# Substitutions in a minibinder against an azoreductase

The target was an FMN-dependent NADPH-azoreductase from Pseudomonadota, possibly one domain of the full protein. Its binding site combined helices and loops, with hydrophobic patches bordered by charged side chains. All structures and binding outcomes here were computed, and none was measured.

Target sequence: MKILALSGSLRECSYNTAALKALGELSPDDVIVEIGEIKALPLFNPDLDEAQIPALQRLKAQLTQASGLIIASPEYAHGISGPMKNALDWLVSGVEFPYKPIMLINTSPRASHGLAALREVLTTMSGVIIDSAFVSIPLLSSELDKEGILENPELSGMLKAGLEAFFCQIKRSGESAL

Starting binder, 76 residues: GNMTEEEREAKKEEVRERLHKAIAKLVKAFAALKAQERRVAASGSEEDKRLAAKLKRKYRRKQKRLNEIFFEWAGI

This is the structural model for those sequences.
């Protein structure tokens, strides 16, 4: 099973990216969590020819192959981060995103405006947010990286529980389709 | 005039419902196109190719319509 993970932060030391890397390590051996790249996407412009945008074609291919999508995005100016919103805008007119199961990670539990805006956009684009898989972990000011998260039983336990709920829902949906 | 917050939220929900319907039509059009492309790969017939071209144009029209509705929603 392939899972695509997207960080809404381009920063090297992002808590969102650290959480996604920890999730990859916590995943079962038969699950591949691939962190997708949104940095190279041009600013959204519907006049551009999508076939001439290699970064978009790679993202769409990853999303097509993925059984689910994990998103960890920071709140910038009380909204969705620019890089994340830009990526979503590029995906709006395609067939890769609709009905995709989505797990959300919030690394700053007190920052709620960006999360609410993100939920609205995702549901408007027909993404399927798996509420039982939602994880909110207090990483702000912690200075924790991937290894620090993995070594923390409470944080790693919360992430693992969210992953288990997510994979359970994906497998249930796949069995119904069969 | 100026919309109240309640009126704005009602309009957003109306446009979101239209967007969800447009997405469903796009996904359906894509599935039909891909099924026909598989038939073209098997038969190579000119009749099958003409139908695939027609379905591709329908898919492109659904994409254009979806974008128009999304921009309407985003402008609210």

The binder met the site with two helices. On the first, Arg16 formed a salt bridge with target Glu120, while Ile23, Leu26 and Phe30 covered the target loop from Gly94 to Pro98. On the second, Phe70 rested on target Val92, and Trp73 on target Glu120, Val121 and Thr124. Each mutant below altered only the binder and was compared with the running best, initially this design.

1. With tyrosine in place of Lys64, the predicted interface was more stable. The lysine, on the second helix, had made no lasting contact, whereas the tyrosine brushed target Pro46. Aromatic rings sit well against proline, which may have helped, though so light a touch is a thin explanation. This mutant became the running best.

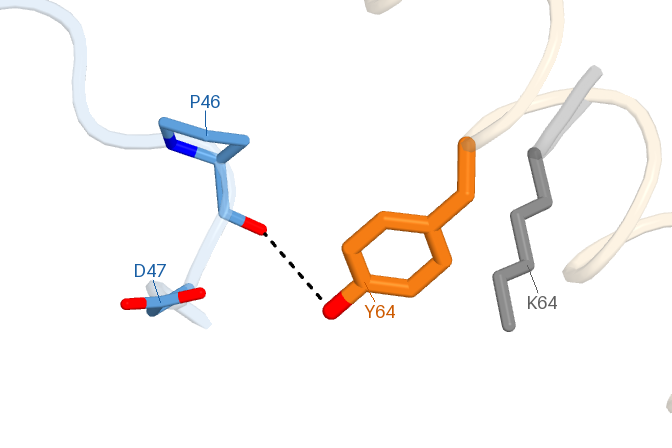
Tyrosine in place of Lys64 near target Pro46 and Asp47, with the old side chain gray, the new one orange and target residues blue. In every panel, a dashed line is a polar contact in that particular model; the description keeps to bonds found in a majority of the models.

2. After tryptophan in place of His20, glutamine in place of Ala24, phenylalanine in place of Leu26 and arginine in place of Tyr64, predicted affinity was lower. The three new first-helix residues kept their predecessors' contacts, but Arg64 lost touch with target Pro46, and binder Tyr59 left target Val95. Removing Tyr64 may have contributed, though its effect was not isolated.

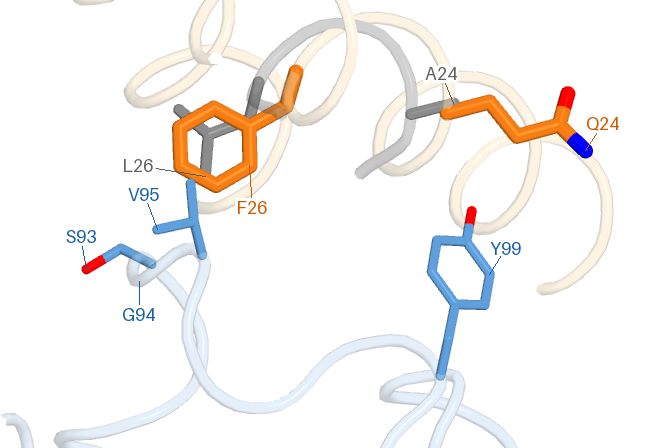
Phenylalanine in place of Leu26 and glutamine in place of Ala24, with target Ser93, Gly94, Val95 and Tyr99.

3. A mutant with histidine in place of Phe30 roughly matched the running best in predicted binding. Both rings lay against target Val95, suggesting that a smaller, more polar ring could cover this valine about as well. The running best kept its phenylalanine.

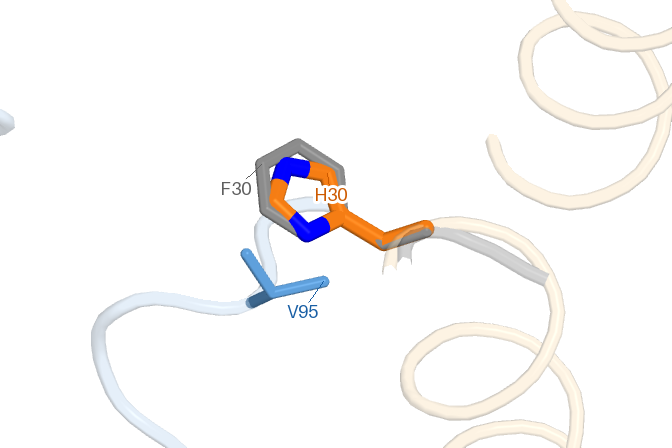
Histidine in place of Phe30, beside target Val95.

4. Per the model, tyrosine in place of Trp73 probably lowered affinity. The tryptophan had spanned target Glu120, Val121 and Thr124. Tyrosine hydrogen-bonded to Glu120 and still leaned on Thr124, but gave up Val121. The new bond apparently could not replace the broad surface of the indole ring.

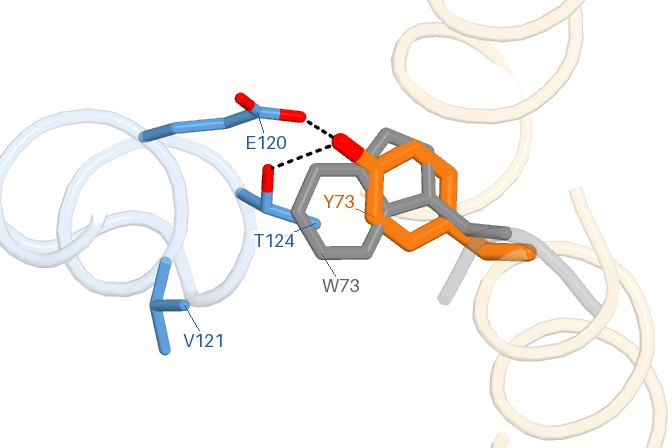
Tyrosine in place of Trp73, with target Glu120, Val121 and Thr124.

5. With threonine in place of His20, the modelled interface was about as stable as before. The histidine had hydrogen-bonded to the backbone of target Thr123 and Thr124, while threonine only grazed target Ser126. Those bonds seemed to add little, perhaps because water could serve the same groups. The running best was unchanged.

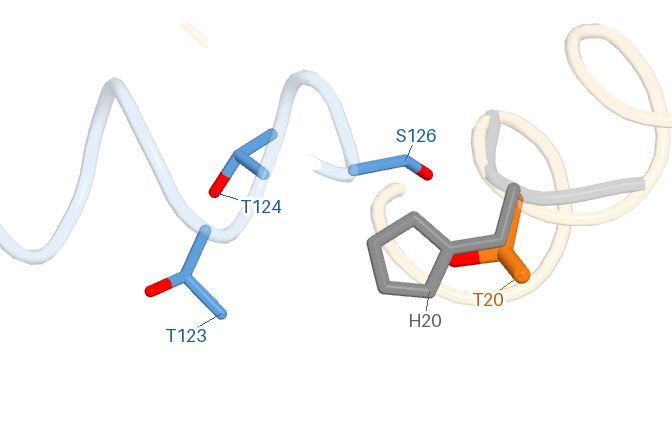
Threonine in place of His20, near target Thr123, Thr124 and Ser126.

6. After proline in place of Ala24 and threonine in place of Asn67, predicted affinity was about the same. Position 24 still just reached target Tyr99. Thr67 traded several faint contacts for a firmer one with target Phe44, while binder Ile23 shifted from target Met125 and Ser126 toward Tyr99. Gains and losses may have cancelled, and neither substitution was kept.

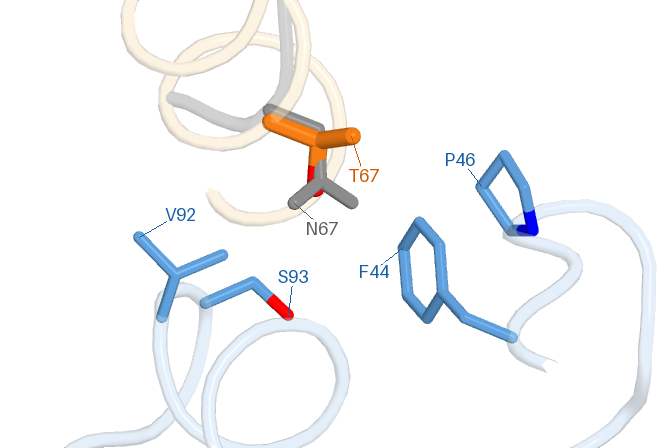
Threonine in place of Asn67, with target Phe44, Pro46, Val92 and Ser93.

7. Alanine in place of Ile23, methionine in place of Gln63, phenylalanine in place of Tyr64 and valine in place of Phe70 together fell far below the running best in predicted binding. The model could not place this binder reliably, so its contacts were unknown. Shrinking Ile23 and Phe70 plausibly removed hydrophobic cover from target Pro98 and Val92, and methionine could not repeat Gln63's hydrogen bond to the target Ser93 backbone.

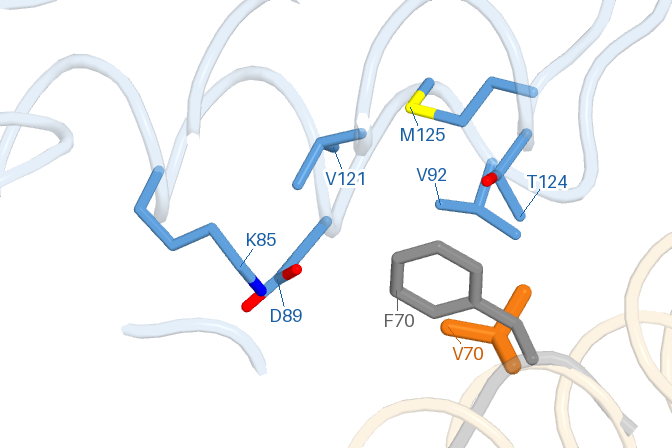
Valine in place of Phe70, laid onto the earlier design's pose near target Val92, Thr124 and Met125.

8. In the model, proline in place of Asn67 with asparagine in place of Trp73 sharply lowered affinity. Pro67 settled against target Ser93, but Asn73 held none of the tryptophan's contacts, and binder Lys12 lost its salt bridge to target Glu120. The missing indole and a helix strained by proline could both have mattered.

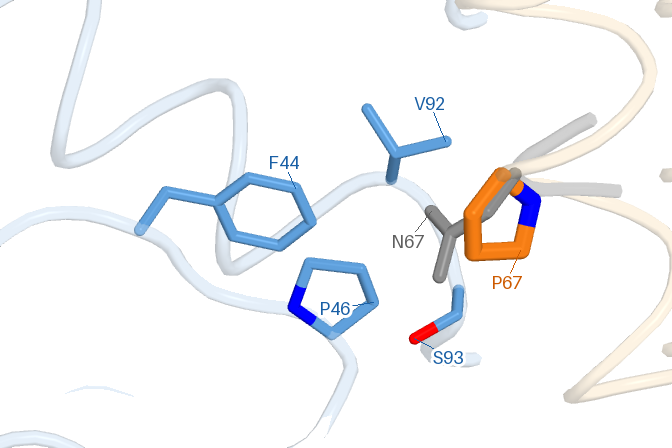
Proline in place of Asn67, with target Phe44, Pro46, Val92 and Ser93.

9. With tyrosine in place of Leu19, alanine in place of Leu66, arginine in place of Phe71 and leucine in place of Trp73, the predicted interface was less stable. Tyr19 gained a hydrogen bond to the target Val92 backbone, and Arg71 stayed against target Phe44. However, Ala66 loosened the hold on target Val92 and Ser93, and Leu73 retained only target Thr124. Lost packing on the second helix may have outweighed the gains.

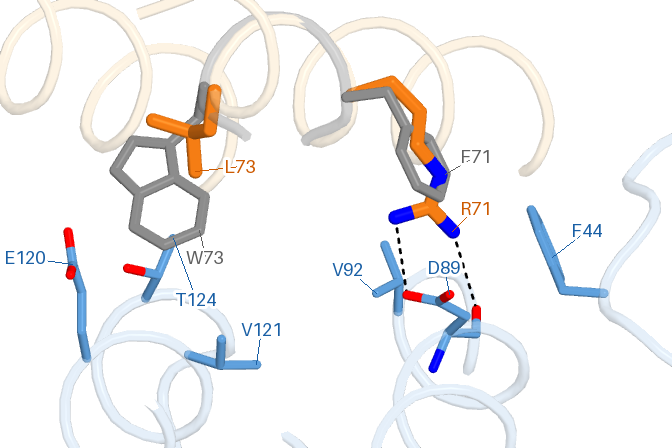
Arginine in place of Phe71 and leucine in place of Trp73, with target Phe44, Asp89, Glu120, Val121 and Thr124.

10. After tyrosine in place of both Lys12 and Arg16, predicted affinity was far lower, and no dependable bound structure emerged. Both first-helix residues had formed salt bridges with target Glu120, and Arg16 had also hydrogen-bonded to target Thr124. Neutral rings presumably left the glutamate without its positive partners.

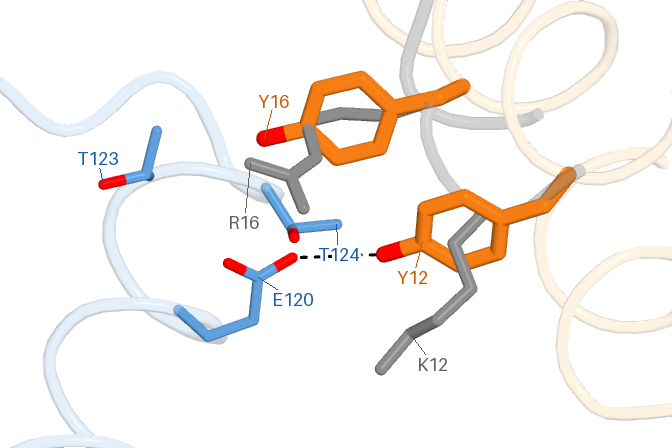
Tyrosine in place of Arg16 and Lys12, near target Glu120, Thr123 and Thr124.

11. Leucine in place of Ile23 with histidine in place of Phe30 outperformed the running best in predicted binding. Leu23 kept target Pro98 but released Met125 and Ser126, and His30 stayed on target Val95. Elsewhere, binder Arg60 gained a hydrogen bond to the target Pro46 backbone, while His20 lost its backbone bonds. Since His30 alone had changed little, leucine was the likelier cause, perhaps by letting the binder settle differently. Both substitutions were carried forward.

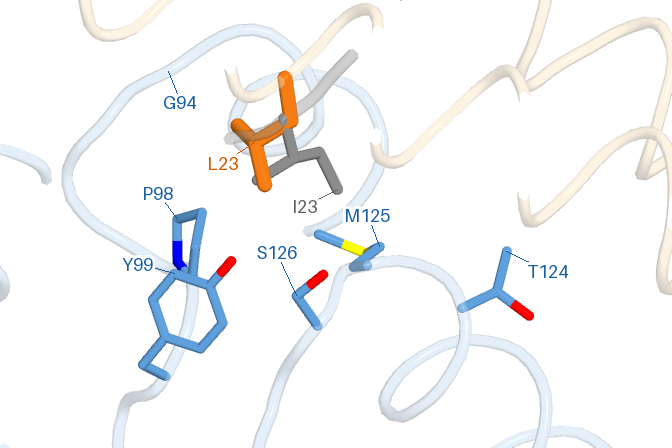
Leucine in place of Ile23, with target Pro98, Tyr99, Met125 and Ser126.

12. Per the model, asparagine in place of Arg16 with threonine in place of Arg60 probably weakened binding. Arg16 had only lightly touched target Glu120 and Thr124 in this running best, and asparagine kept just the latter. Thr60 lost the hydrogen bond to the target Pro46 backbone. Both replacements probably lacked arginine's reach, as well as its charge.

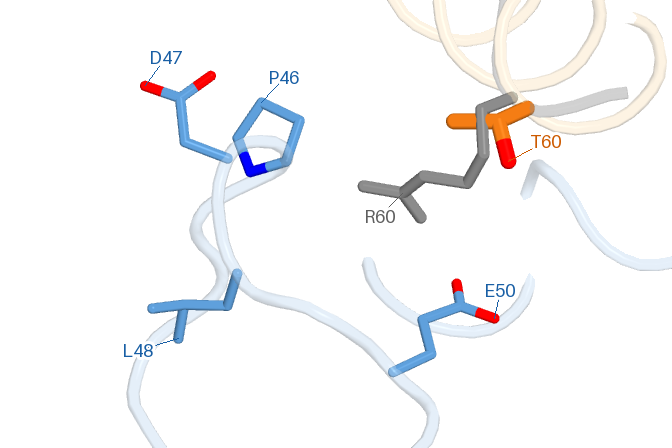
Threonine in place of Arg60, near target Pro46, Asp47, Leu48 and Glu50.

13. With serine in place of Lys12, proline in place of Leu23, glutamate in place of Gln63 and lysine in place of Phe70, the predicted interface was far less stable. The model found no trustworthy arrangement. Possible causes included losing the salt bridge to target Glu120, putting proline within the first helix, and bringing a charge to target Val92 and Met125, which Phe70 had covered.

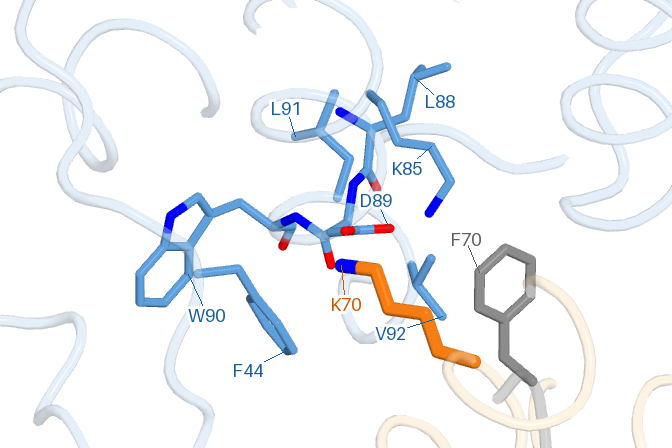
Lysine in place of Phe70, laid onto the earlier design's pose near target Lys85, Asp89 and Val92.

14. After phenylalanine in place of Leu19, tyrosine in place of Asn67, valine in place of Ile69 and serine in place of Gly75, predicted affinity was much lower. Yet Phe19 added target Val92 and Met125 to its contacts, and Tyr67 pressed against target Phe44 and Val92. Positions 69 and 75 stayed clear of the target. Although binder Phe71 left target Asp89, the contacts did not explain so large a drop.

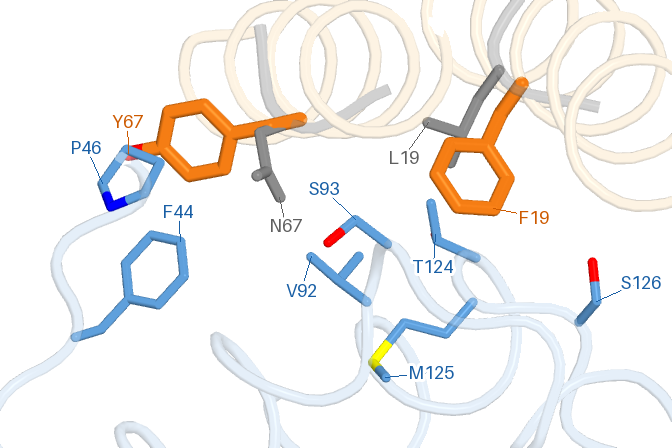
Tyrosine in place of Asn67 and phenylalanine in place of Leu19, with target Phe44, Val92, Thr124 and Met125.

15. Phenylalanine in place of Leu23, tyrosine in place of both His30 and Gln63, and aspartate in place of Trp73 together badly underperformed the running best in predicted binding. The binder's placement was too uncertain to read contacts. Aspartate would have set a negative charge near target Glu120, and the larger rings might have crowded the target loop from Ser93 to Pro98.

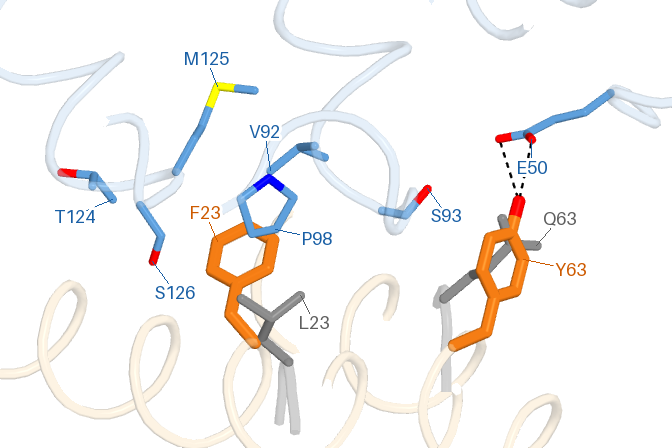
Phenylalanine in place of Leu23 and tyrosine in place of Gln63, with target Glu50, Ser93 and Pro98.

16. According to the model, glycine in place of Trp73 probably reduced affinity. With no side chain, the position lost target Glu120, Val121 and Thr124. Binder Ile76 moved against Glu120, but apparently could not compensate. As with tyrosine, the result suggested that this patch needed a broad ring.

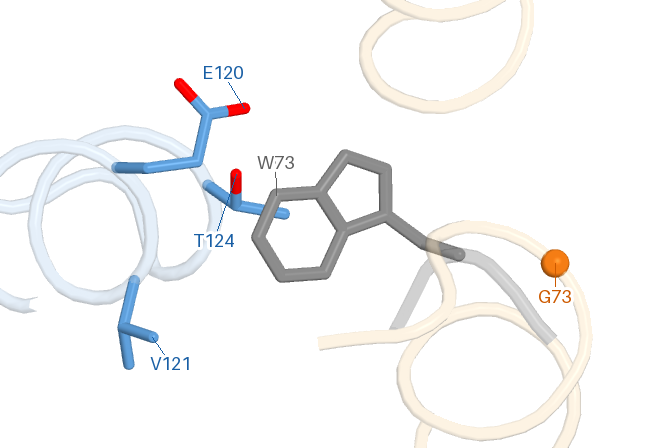
Glycine in place of Trp73, with target Glu120, Val121 and Thr124.

17. With lysine in place of His20, alanine in place of Val40, leucine in place of Ile69 and glutamate in place of Ala74, the predicted interface was more stable. Of the new residues, only Glu74, on the second helix, engaged the target, forming a salt bridge with Lys85 despite the nearby negative charge of Asp89. That bridge was a plausible source of the gain, though it was never tested alone. All four substitutions entered the running best.

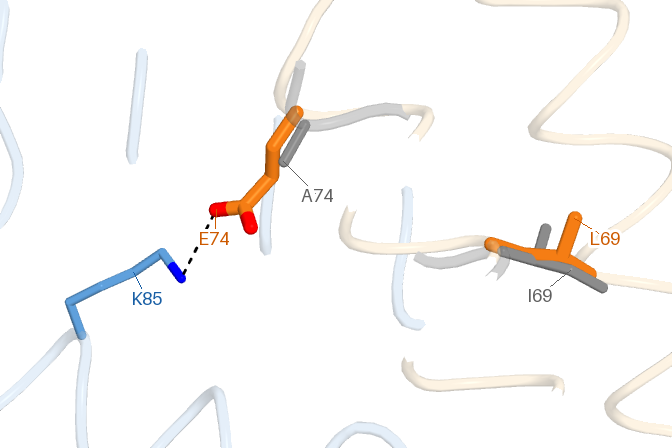
Glutamate in place of Ala74 and leucine in place of Ile69, with target Lys85.

18. After asparagine in place of Lys12 and tryptophan in place of Glu74, predicted affinity was far lower. Asn12 reduced a salt bridge with target Glu120 to a hydrogen bond, and Trp74 lay against target Lys85 and Val121 without pairing charges. Binder Arg16 also lost its bridge to Glu120, though Arg8 gained one. The weakened charge pairing probably cost more than the added packing returned.

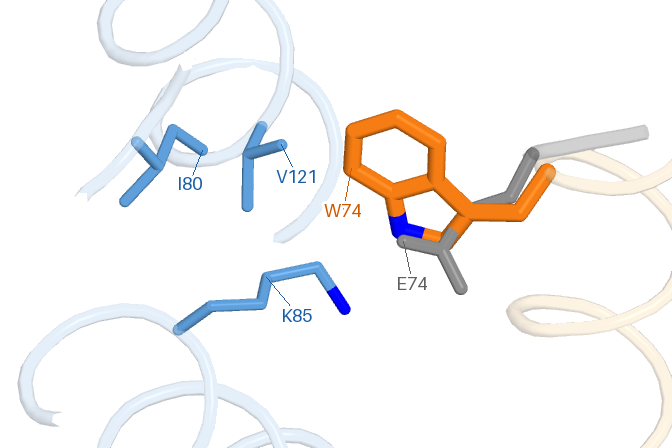
Tryptophan in place of Glu74, with target Ile80, Lys85 and Val121.

Mutant 17 was the best design overall, with a confidently modelled interface and far better predicted binding than the start. It carried Lys20, Leu23, His30, Ala40, Tyr64, Leu69 and Glu74.

Final sequence: GNMTEEEREAKKEEVRERLKKALAKLVKAHAALKAQERRAAASGSEEDKRLAAKLKRKYRRKQYRLNELFFEWEGI

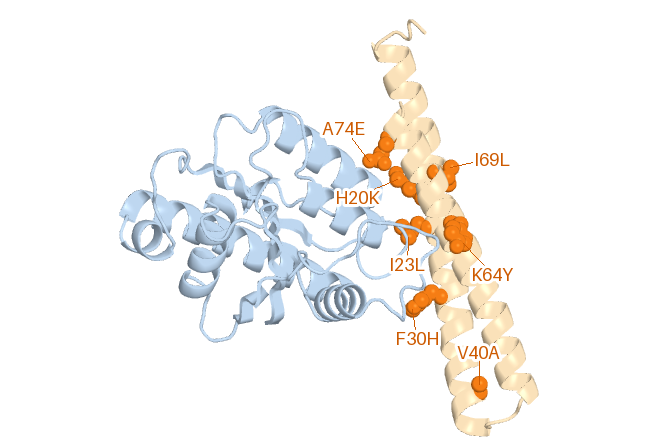
The final complex, with the target pale blue, the binder pale orange and side chains that differ from the start as orange spheres.

The predictions favored a hydrophobic center with matched charges at its edges. The clearest preference was for binder Trp73 over target Glu120, Val121 and Thr124. The best design also used Phe70 over target Val92 and Met125, Leu23 against target Pro98 and Tyr99, and Leu26 with a ring at position 30 against target Val95.

Around that center, the predictions favored positive side chains at binder positions 12 and 16 for target Glu120, and probably glutamate at 74 for target Lys85. Along the target loop from Pro46 to Glu50, they favored long hydrogen-bonding side chains. In the final model, binder Arg60 bonded to the Pro46 and Leu48 backbone, Tyr64 to Asp47 and the Pro46 backbone, and Gln63 to Glu50 as well as the Ser93 backbone. Position 20 appeared tolerant.

The predictions argued most directly against shrinking Trp73. With less certainty, because these substitutions came in groups, they also disfavored removing the charge pairs, putting a small or charged residue at 70, and adding bulky rings at 19 or 67 merely to gain contacts.